A lone arginine stands on a loop of the site we are looking at today, with aromatic side chains and prolines for company. The site belongs to our target, allophanate hydrolase subunit 1 from an unclassified Thalassotalea, or possibly to one domain of it. Every structure and binding outcome here is computed, not measured.

Here is the target: MANHYPLKSFQALSETAILFCWAEIIDPQLNQCIHRCKQAIANKFTDIIVDIVCSYSSMIVHLQPPTTANTALLEDMVRHIKKSIELPSEANKVQSKLHHIDVYYGYDAGWDLAYMEQQCQLTLQDIIARHTAPTYQVFANGFMPGFAYMGIIDQQLILPRHSTPRTSIPKGAVAIAEQQTAIYPKASPGGWLILGQTAMSLITADELSPTPVLQAGDQVKFNAISEQQFVQQGGSVMTNNDAW

And here is the starting design, a helical minibinder of 63 residues: MFHEIYEEMKKLPPEEFAIAYGYFIDENEMKILFLPKDEREELLEVFDLMGEHDEELYLKARQ

A model of the two together, with the target as the first chain:
Amino acid sequence: MANHYPLKSFQALSETAILFCWAEIIDPQLNQCIHRCKQAIANKFTDIIVDIVCSYSSMIVHLQPPTTANTALLEDMVRHIKKSIELPSEANKVQSKLHHIDVYYGYDAGWDLAYMEQQCQLTLQDIIARHTAPTYQVFANGFMPGFAYMGIIDQQLILPRHSTPRTSIPKGAVAIAEQQTAIYPKASPGGWLILGQTAMSLITADELSPTPVLQAGDQVKFNAISEQQFVQQGGSVMTNNDAW
Amino acid sequence: MFHEIYEEMKKLPPEEFAIAYGYFIDENEMKILFLPKDEREELLEVFDLMGEHDEELYLKARQ
Repeated sequence: MANHYPLKSFQALSETAILFCWAEIIDPQLNQCIHRCKQAIANKFTDIIVDIVCSYSSMIVHLQPPTTANTALLEDMVRHIKKSIELPSEANKVQSKLHHIDVYYGYDAGWDLAYMEQQCQLTLQDIIARHTAPTYQVFANGFMPGFAYMGIIDQQLILPRHSTPRTSIPKGAVAIAEQQTAIYPKASPGGWLILGQTAMSLITADELSPTPVLQAGDQVKFNAISEQQFVQQGGSVMTNNDAW
Repeated sequence: MFHEIYEEMKKLPPEEFAIAYGYFIDENEMKILFLPKDEREELLEVFDLMGEHDEELYLKARQ
């Protein structure tokens, strides 16, 4: 039988925004269901939607003014969402991009690699192989523009974040925490474990309309590269200045 | 409640703000995935405010 992920709640956030919520879990099949619901709403209500934003377990529909989030519209959208959950259609199949992202996993760039070797009882080669082997799904965009939560990492790599966060993690740092991996789109404090660095920009270069490169529903495959390749791509290794 | 935390934190000297901001990120970043709508919107707004303040403090230090 098809997977069943019932809509849990819905409400108007404002005159022009509607929130739809599912069970609060991290589940790839739930996320795929939400993205199918996104596509179903986008297809049905094309003329009145400005944007649809998904998280792991929720979806926000932003309406084109002068359309407002009235009761009739809310009920109509809920009917279509529920129908899409129970009777999936190929017309609503999610189009996602697969991103290939080159990462330098040297000890100078992966500030926590030596720590991870000890904690996981794995060699550096094992850590790299396990981090690069999966094709990750982007579940949600996160606490800053361009930050995308991706999962699920290999169980042998699952570790808690640092109890004391670093005050400055460099742009392009590739990191893990618990079941997830992410890339810092710009310098930020944080406690995620740093495995490597990428030269890839996570926000588009369009100065008038910068947008996240990695979007919810996309897939990511990491590829290990040498320091020489990293520098040739325009990277500059940012070493850990703090004693830890 | 998150706005109140930000208002207290922005009173901190730059170095203390950076440390507090790091702990705030660690404690709260994953909550945006599970919070009720109102709290999630507030948390996202506060992340934006804290990030802007942190950048502002960084730029002032370079003058």

The binder's second helix supplies most of the starting contacts. Its Asp26 and Glu29 both form salt bridges with the target's Arg161, and its Ile25 rests on the target's Phe143 and Pro189. Each substitution is made in the best binder so far, which I call the incumbent.

We begin with threonine in place of Leu33, and the variant is predicted to bind more weakly than the incumbent. Leucine only grazes the target's Tyr56 and Ala140, yet threonine leaves no reliable pose. Such light contact hardly explains the loss, though a polar, beta-branched residue may suit this helix poorly.

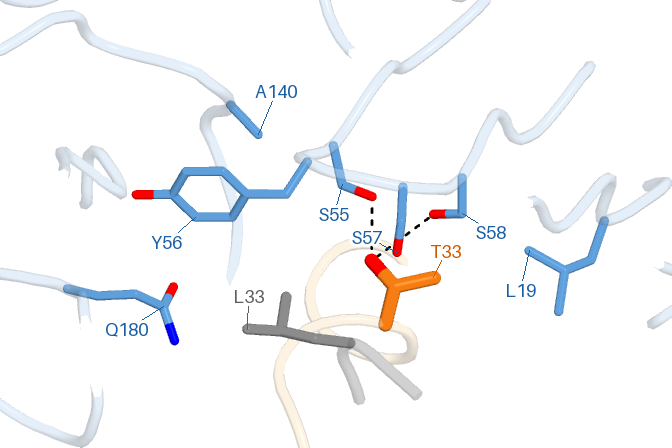
Threonine in place of Leu33 near the target's Tyr56 and Ala140, with the old side chain gray, the new one orange and target residues blue. These views use one predicted model apiece and draw its polar contacts as dashes; the discussion ignores those that don't recur across predictions.

Arginine in place of Glu29, proline in place of Leu33 and aspartate in place of Glu41 are predicted to leave a poorer binder. No convincing pose emerges. Glu41 has no steady target partner, but Glu29 pairs with the target's Arg161 and hydrogen-bonds to its Trp192. Arginine would set like charges together, and proline could kink the helix; either might be responsible.

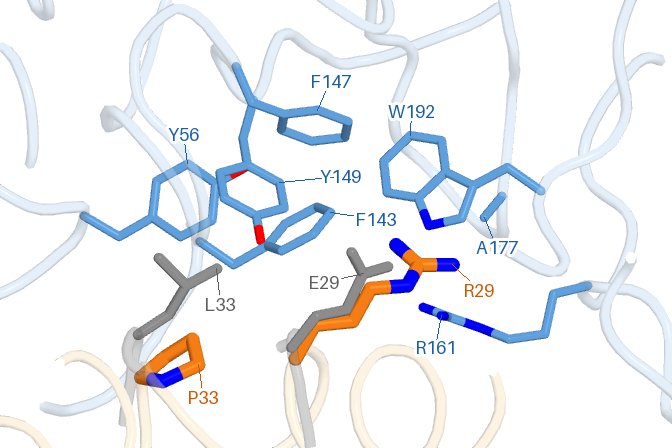
Arginine at 29 and proline at 33, overlaid on the incumbent's pose near the target's Arg161, Trp192 and Tyr56.

Asparagine in place of Ala18, glutamate in place of Leu33 and tyrosine in place of Glu41 together disfavor binding in the model. The placement is again uncertain. Ala18 brushes the target's Thr167 and Pro189, so two lightly touching nonpolar residues have turned polar, perhaps shedding water without finding partners.

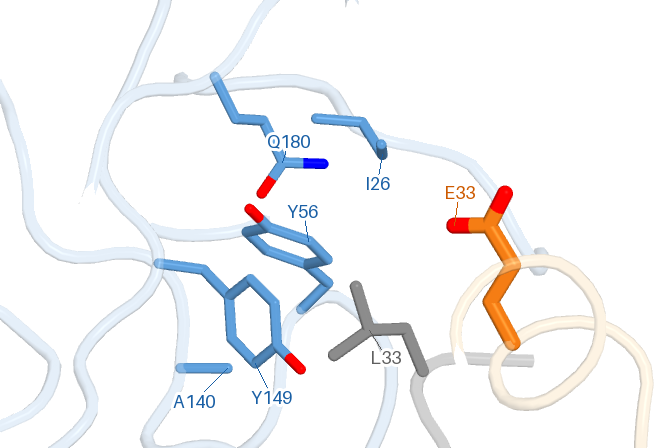
Glutamate at 33, overlaid on the incumbent's pose near the target's Tyr56, Ala140 and Tyr149.

Here's the takeaway for methionine in place of both Gly22 and Asp26, with asparagine in place of Phe34: predicted binding deteriorates. We get no dependable complex. Methionine cannot reproduce Asp26's salt bridge to the target's Arg161 or its hydrogen bond to the Gly191 backbone. Crowding at 22 could also contribute.

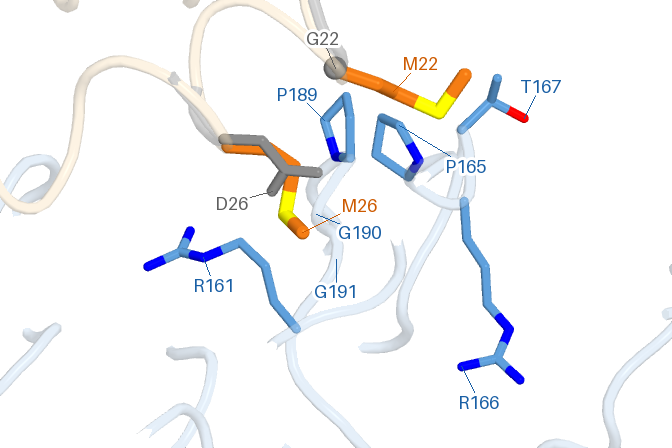
Methionines at 22 and 26, overlaid on the incumbent's pose near the target's Arg161, Pro165, Pro189 and Gly191.

The predicted effect of threonine in place of Tyr23 is that binding gets neither stronger nor weaker. Tyrosine lies against the target's Pro165, threonine scarcely reaches it, and the binder's Asp26 slips off that proline too. Apparently the ring is dispensable.

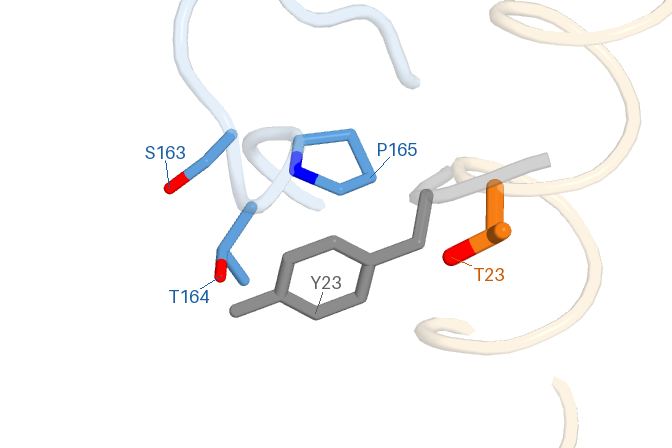
Threonine in place of Tyr23 beside the target's Ser163, Thr164 and Pro165.

The binder with arginine in place of Ile19, phenylalanine in place of Ile25 and leucine in place of Phe34 is expected to underperform the incumbent. Its position is unresolved. Of the replaced residues, only Ile25 is firmly engaged, against the target's Phe143 and Pro189. A ring may be too bulky there, though nothing isolates that change.

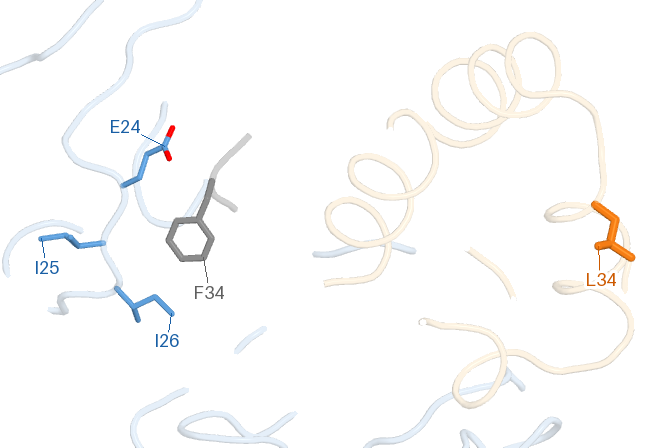
Leucine at 34, overlaid on the incumbent's pose near the target's Glu24, Ile25 and Ile26.

So, aspartate in place of Glu29 versus the incumbent: the variant is predicted to bind tighter. The shorter acid keeps the salt bridge to the target's Arg161 and the hydrogen bonds to its Trp192 and Tyr149. It stops packing on Trp192, but the binder's Met30 takes that up, while its Ile32 gains the target's Tyr149. Removing one methylene probably lets the helix settle more snugly. This becomes the incumbent.

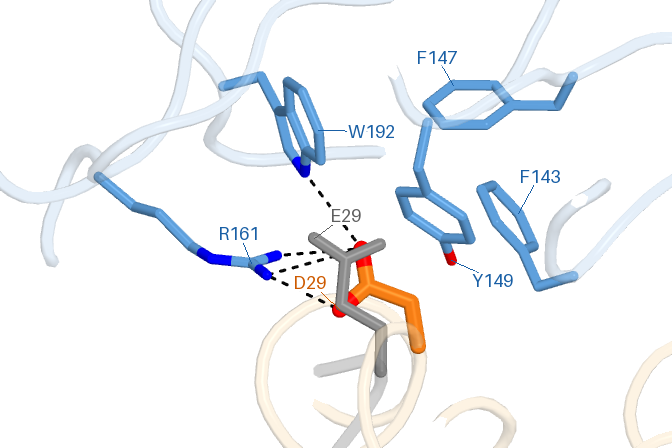
Aspartate in place of Glu29 among the target's Phe143, Tyr149, Arg161 and Trp192.

Aspartate in place of Gly22, arginine in place of Lys37 and valine in place of Leu44 are predicted to leave a far poorer binder. No pose is trustworthy. In the incumbent, Lys37 leans on the target's His62 and Leu44 on its Phe143. Both contacts are at risk, and aspartate may not fit where glycine skims the target's prolines.

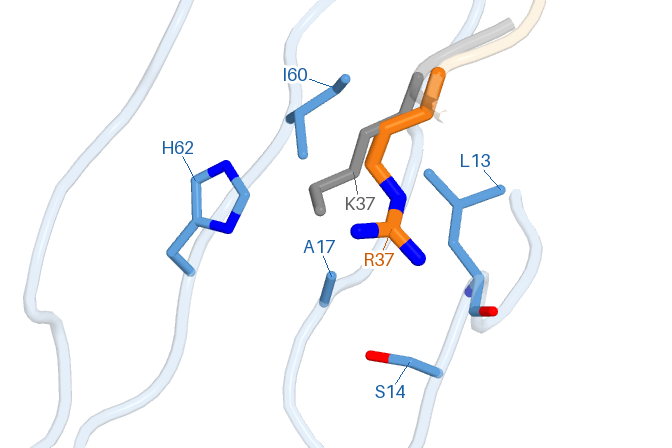
Arginine at 37, overlaid on the incumbent's pose near the target's Ile60 and His62.

Isoleucine in place of Phe34 strongly disfavors modelled binding. In this incumbent the phenylalanine lies on the target's Tyr56, whereas the variant has no settled pose. Losing that aromatic contact may matter in this setting.

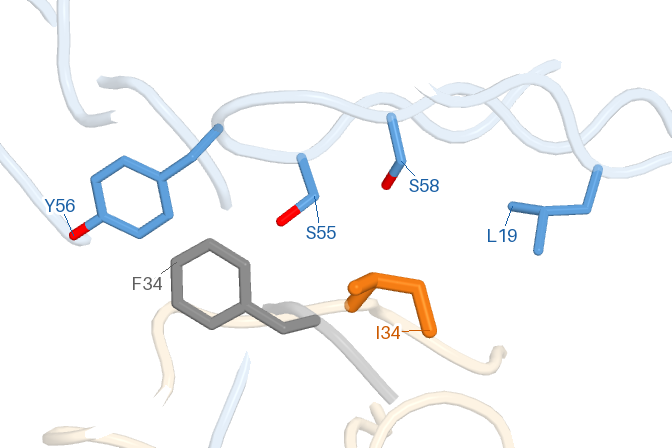
Isoleucine in place of Phe34 near the target's Leu19, Ser55 and Tyr56.

Here's the takeaway for phenylalanine in place of Tyr21, arginine in place of Tyr23 and tyrosine in place of Asp54: predicted binding improves greatly. Positions 21 and 23 keep their respective target partners, Pro189 and Pro165. Where Asp54 merely grazed Pro189, tyrosine packs on the target's Ser188, Pro189 and Trp244 and hydrogen-bonds to its Thr167 backbone. The binder's Leu57 also reaches Trp244. A ring with a polar tip plausibly suits these loops, though the substitutions share the credit. We carry all three forward.

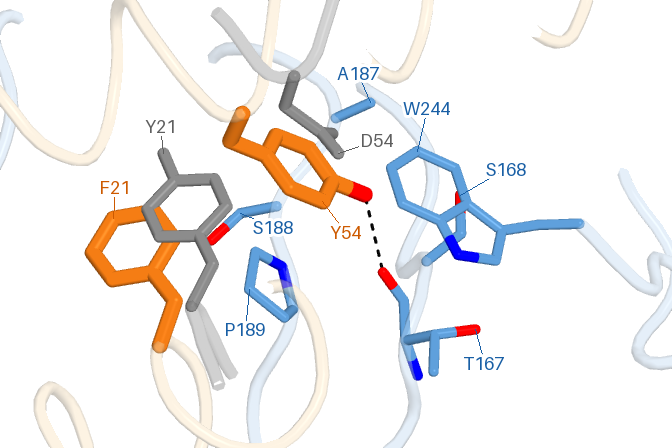
Tyrosine at 54 and phenylalanine at 21 near the target's Thr167, Ser188, Pro189 and Trp244.

The likely effect of lysine in place of Ile19, isoleucine in place of Asp29 and tyrosine in place of Glu55 is that predicted binding gets much weaker. Isoleucine nestles among the target's aromatics, but the binder's Asp26 and position 29 both lose their salt bridges to the target's Arg161. Position 55 loses its bridge to the target's Lys186, and position 19 leaves the target's Pro165. Extra packing seems poor payment for those charge pairs.

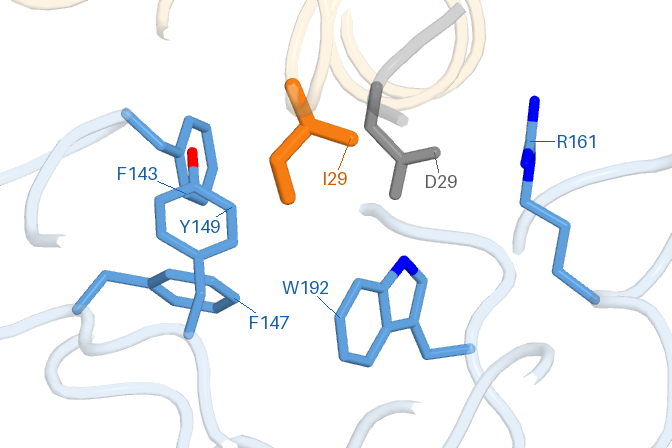
Isoleucine in place of Asp29 among the target's Phe143, Phe147, Tyr149, Arg161 and Trp192.

The binder with lysine in place of Pro14, leucine in place of Ala18 and methionine in place of Gly22 is predicted to fall well short of the incumbent. It finds no clear docking position. Ala18 already fits against the target's Thr167 and Trp244, and Gly22 skirts its Pro165, Pro189 and Gly190, so larger side chains may push the helix away.

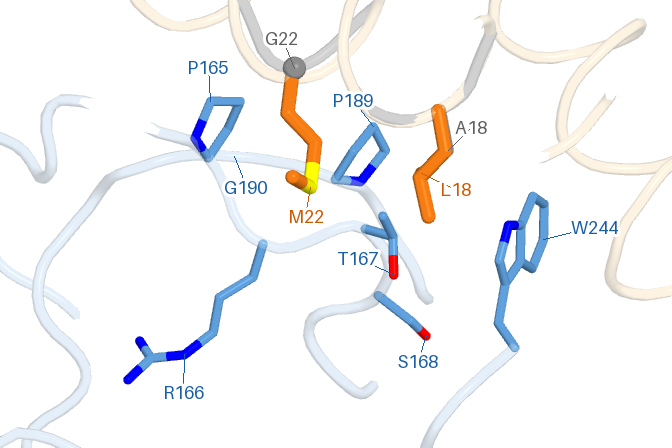
Leucine at 18 and methionine at 22, overlaid on the incumbent's pose near the target's Pro165, Thr167, Pro189 and Trp244.

With tyrosine in place of Arg23, glycine in place of Asp29 and glutamine in place of Leu33, the variant is predicted to bind far more weakly. Tyrosine gains hydrogen bonds to the target's Ser163 and Thr164, and glutamine gains one to its Asn141 backbone while leaving Tyr56 and Tyr149. Glycine, however, gives up the links to the target's Arg161 and Trp192, which the new bonds seem unable to replace.

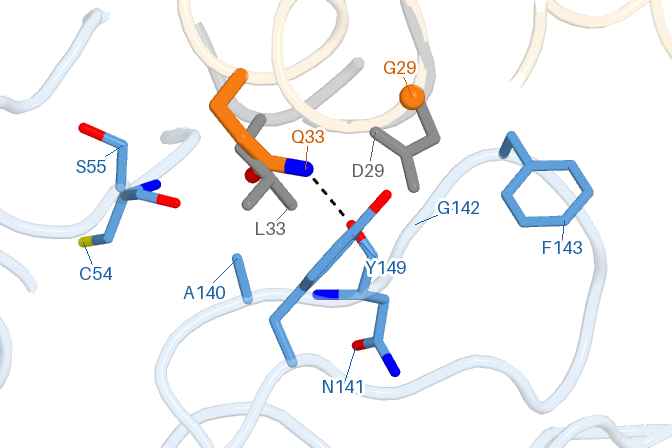
Glycine at 29 and glutamine at 33 near the target's Asn141, Phe143 and Tyr149, with the incumbent overlaid on the new pose.

Methionine in place of Ile25, proline in place of Asp29 and arginine in place of Tyr54 are predicted to leave a much poorer binder. No credible pose remains. All three replace well-engaged residues, and proline both removes the acid facing the target's Arg161 and may distort the helix, so we cannot apportion blame.

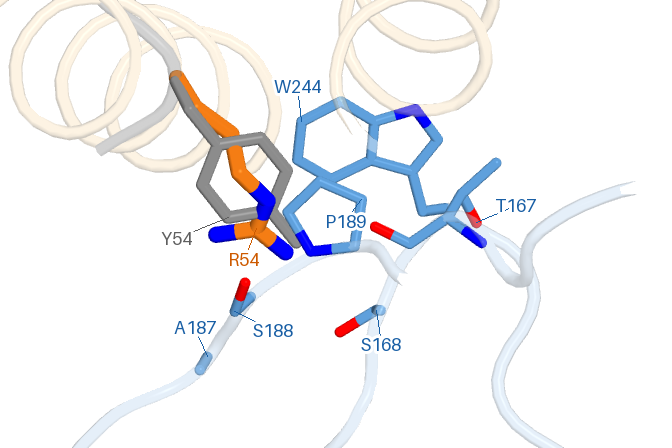
Arginine at 54, overlaid on the incumbent's pose near the target's Thr167, Pro189 and Trp244.

Tyrosine in place of Phe21, glycine in place of Asp29 and serine in place of Tyr54 heavily disfavor computed binding. Position 21 still covers the target's Pro189, but glycine barely engages and serine holds no steady contact. The binder's Glu55 also lets go of the target's Lys186. Two anchors have probably been weakened at once.

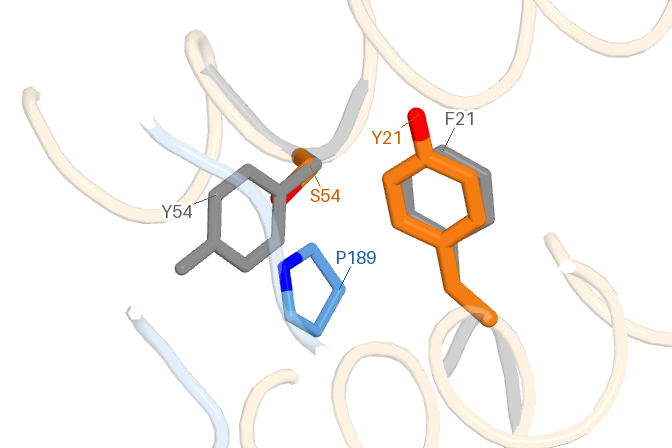
Serine at 54 and tyrosine at 21 near the target's Pro189, with the incumbent overlaid on the new pose.

Here's the takeaway for isoleucine in place of both Met9 and Phe34, with glutamate in place of Asp38: predicted binding improves. Positions 9 and 38 have no steady target contact before or after. Phe34 by now only brushes the target's Tyr56, while isoleucine packs on its Ile60, a natural aliphatic pairing. The same substitution fared badly earlier, so its value seems to depend on the surrounding sequence. This is our new incumbent.

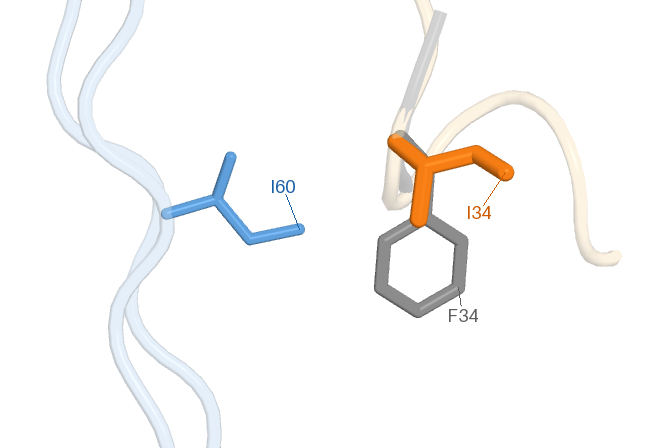
Isoleucine at 34 beside the target's Ile60, with the preceding design overlaid on the new pose.

The likely effect of phenylalanine in place of Arg23, methionine in place of Leu33 and isoleucine in place of Leu44 is that computed binding gets far weaker. Phenylalanine keeps the target's Pro165 and adds Thr164, but position 33 trades the target's Phe139 and Tyr149 for Ala140, and position 44 loses its light touch on the target's Gly142 and Phe143. Lost packing against aromatics may be the cost.

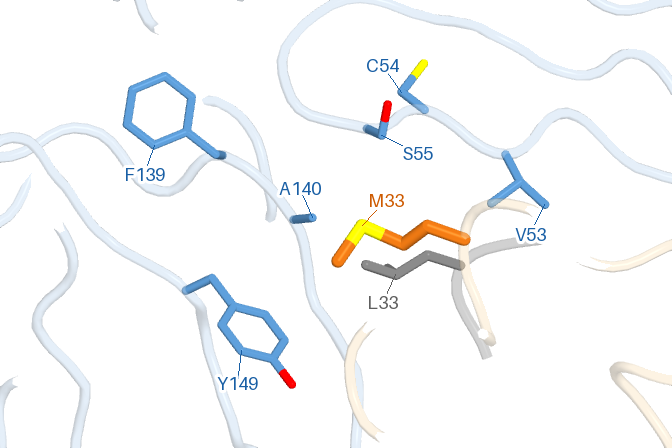
Methionine in place of Leu33 near the target's Phe139, Ala140 and Tyr149.

The best design overall therefore carries Ile9, Phe21, Arg23, Asp29, Ile34, Glu38 and Tyr54. It has a confidently modelled interface and is predicted to bind far better than the start.

Its sequence is: MFHEIYEEIKKLPPEEFAIAFGRFIDENDMKILILPKEEREELLEVFDLMGEHYEELYLKARQ

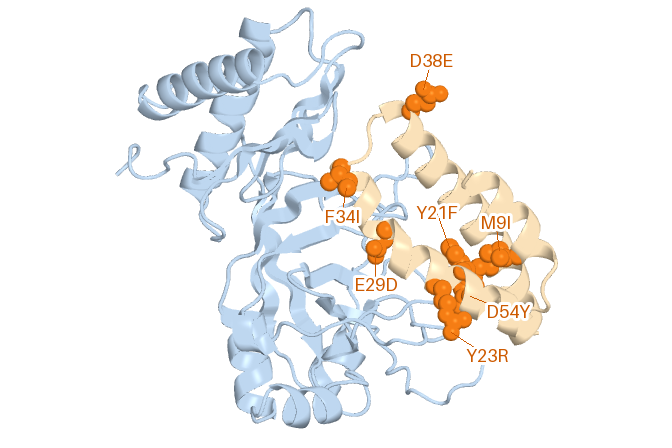
The final complex, with the target pale blue, the binder pale orange and side chains that differ from the start as orange spheres.

What does this target want? The predictions favor acids at binder positions 26 and 29 facing the target's Arg161, with aspartate preferred at 29, and glutamate at 55 facing its Lys186. They favor hydrophobic support from the binder's Ile25, Met30, Ile32, Leu33 and Phe47 around the target's Phe143, Tyr149 and Trp192. They also favor a design in which Tyr54 reaches the target's Thr167 backbone and joins Leu57 and Tyr58 against the target's Trp244.

On the binder, position 23 can do without its ring, and the choice at 34 depends on context. The predictions argue against removing the acids, replacing Leu33, enlarging Ala18 or Gly22, and putting proline within the second helix, although most of those warnings come from substitutions tested in combination.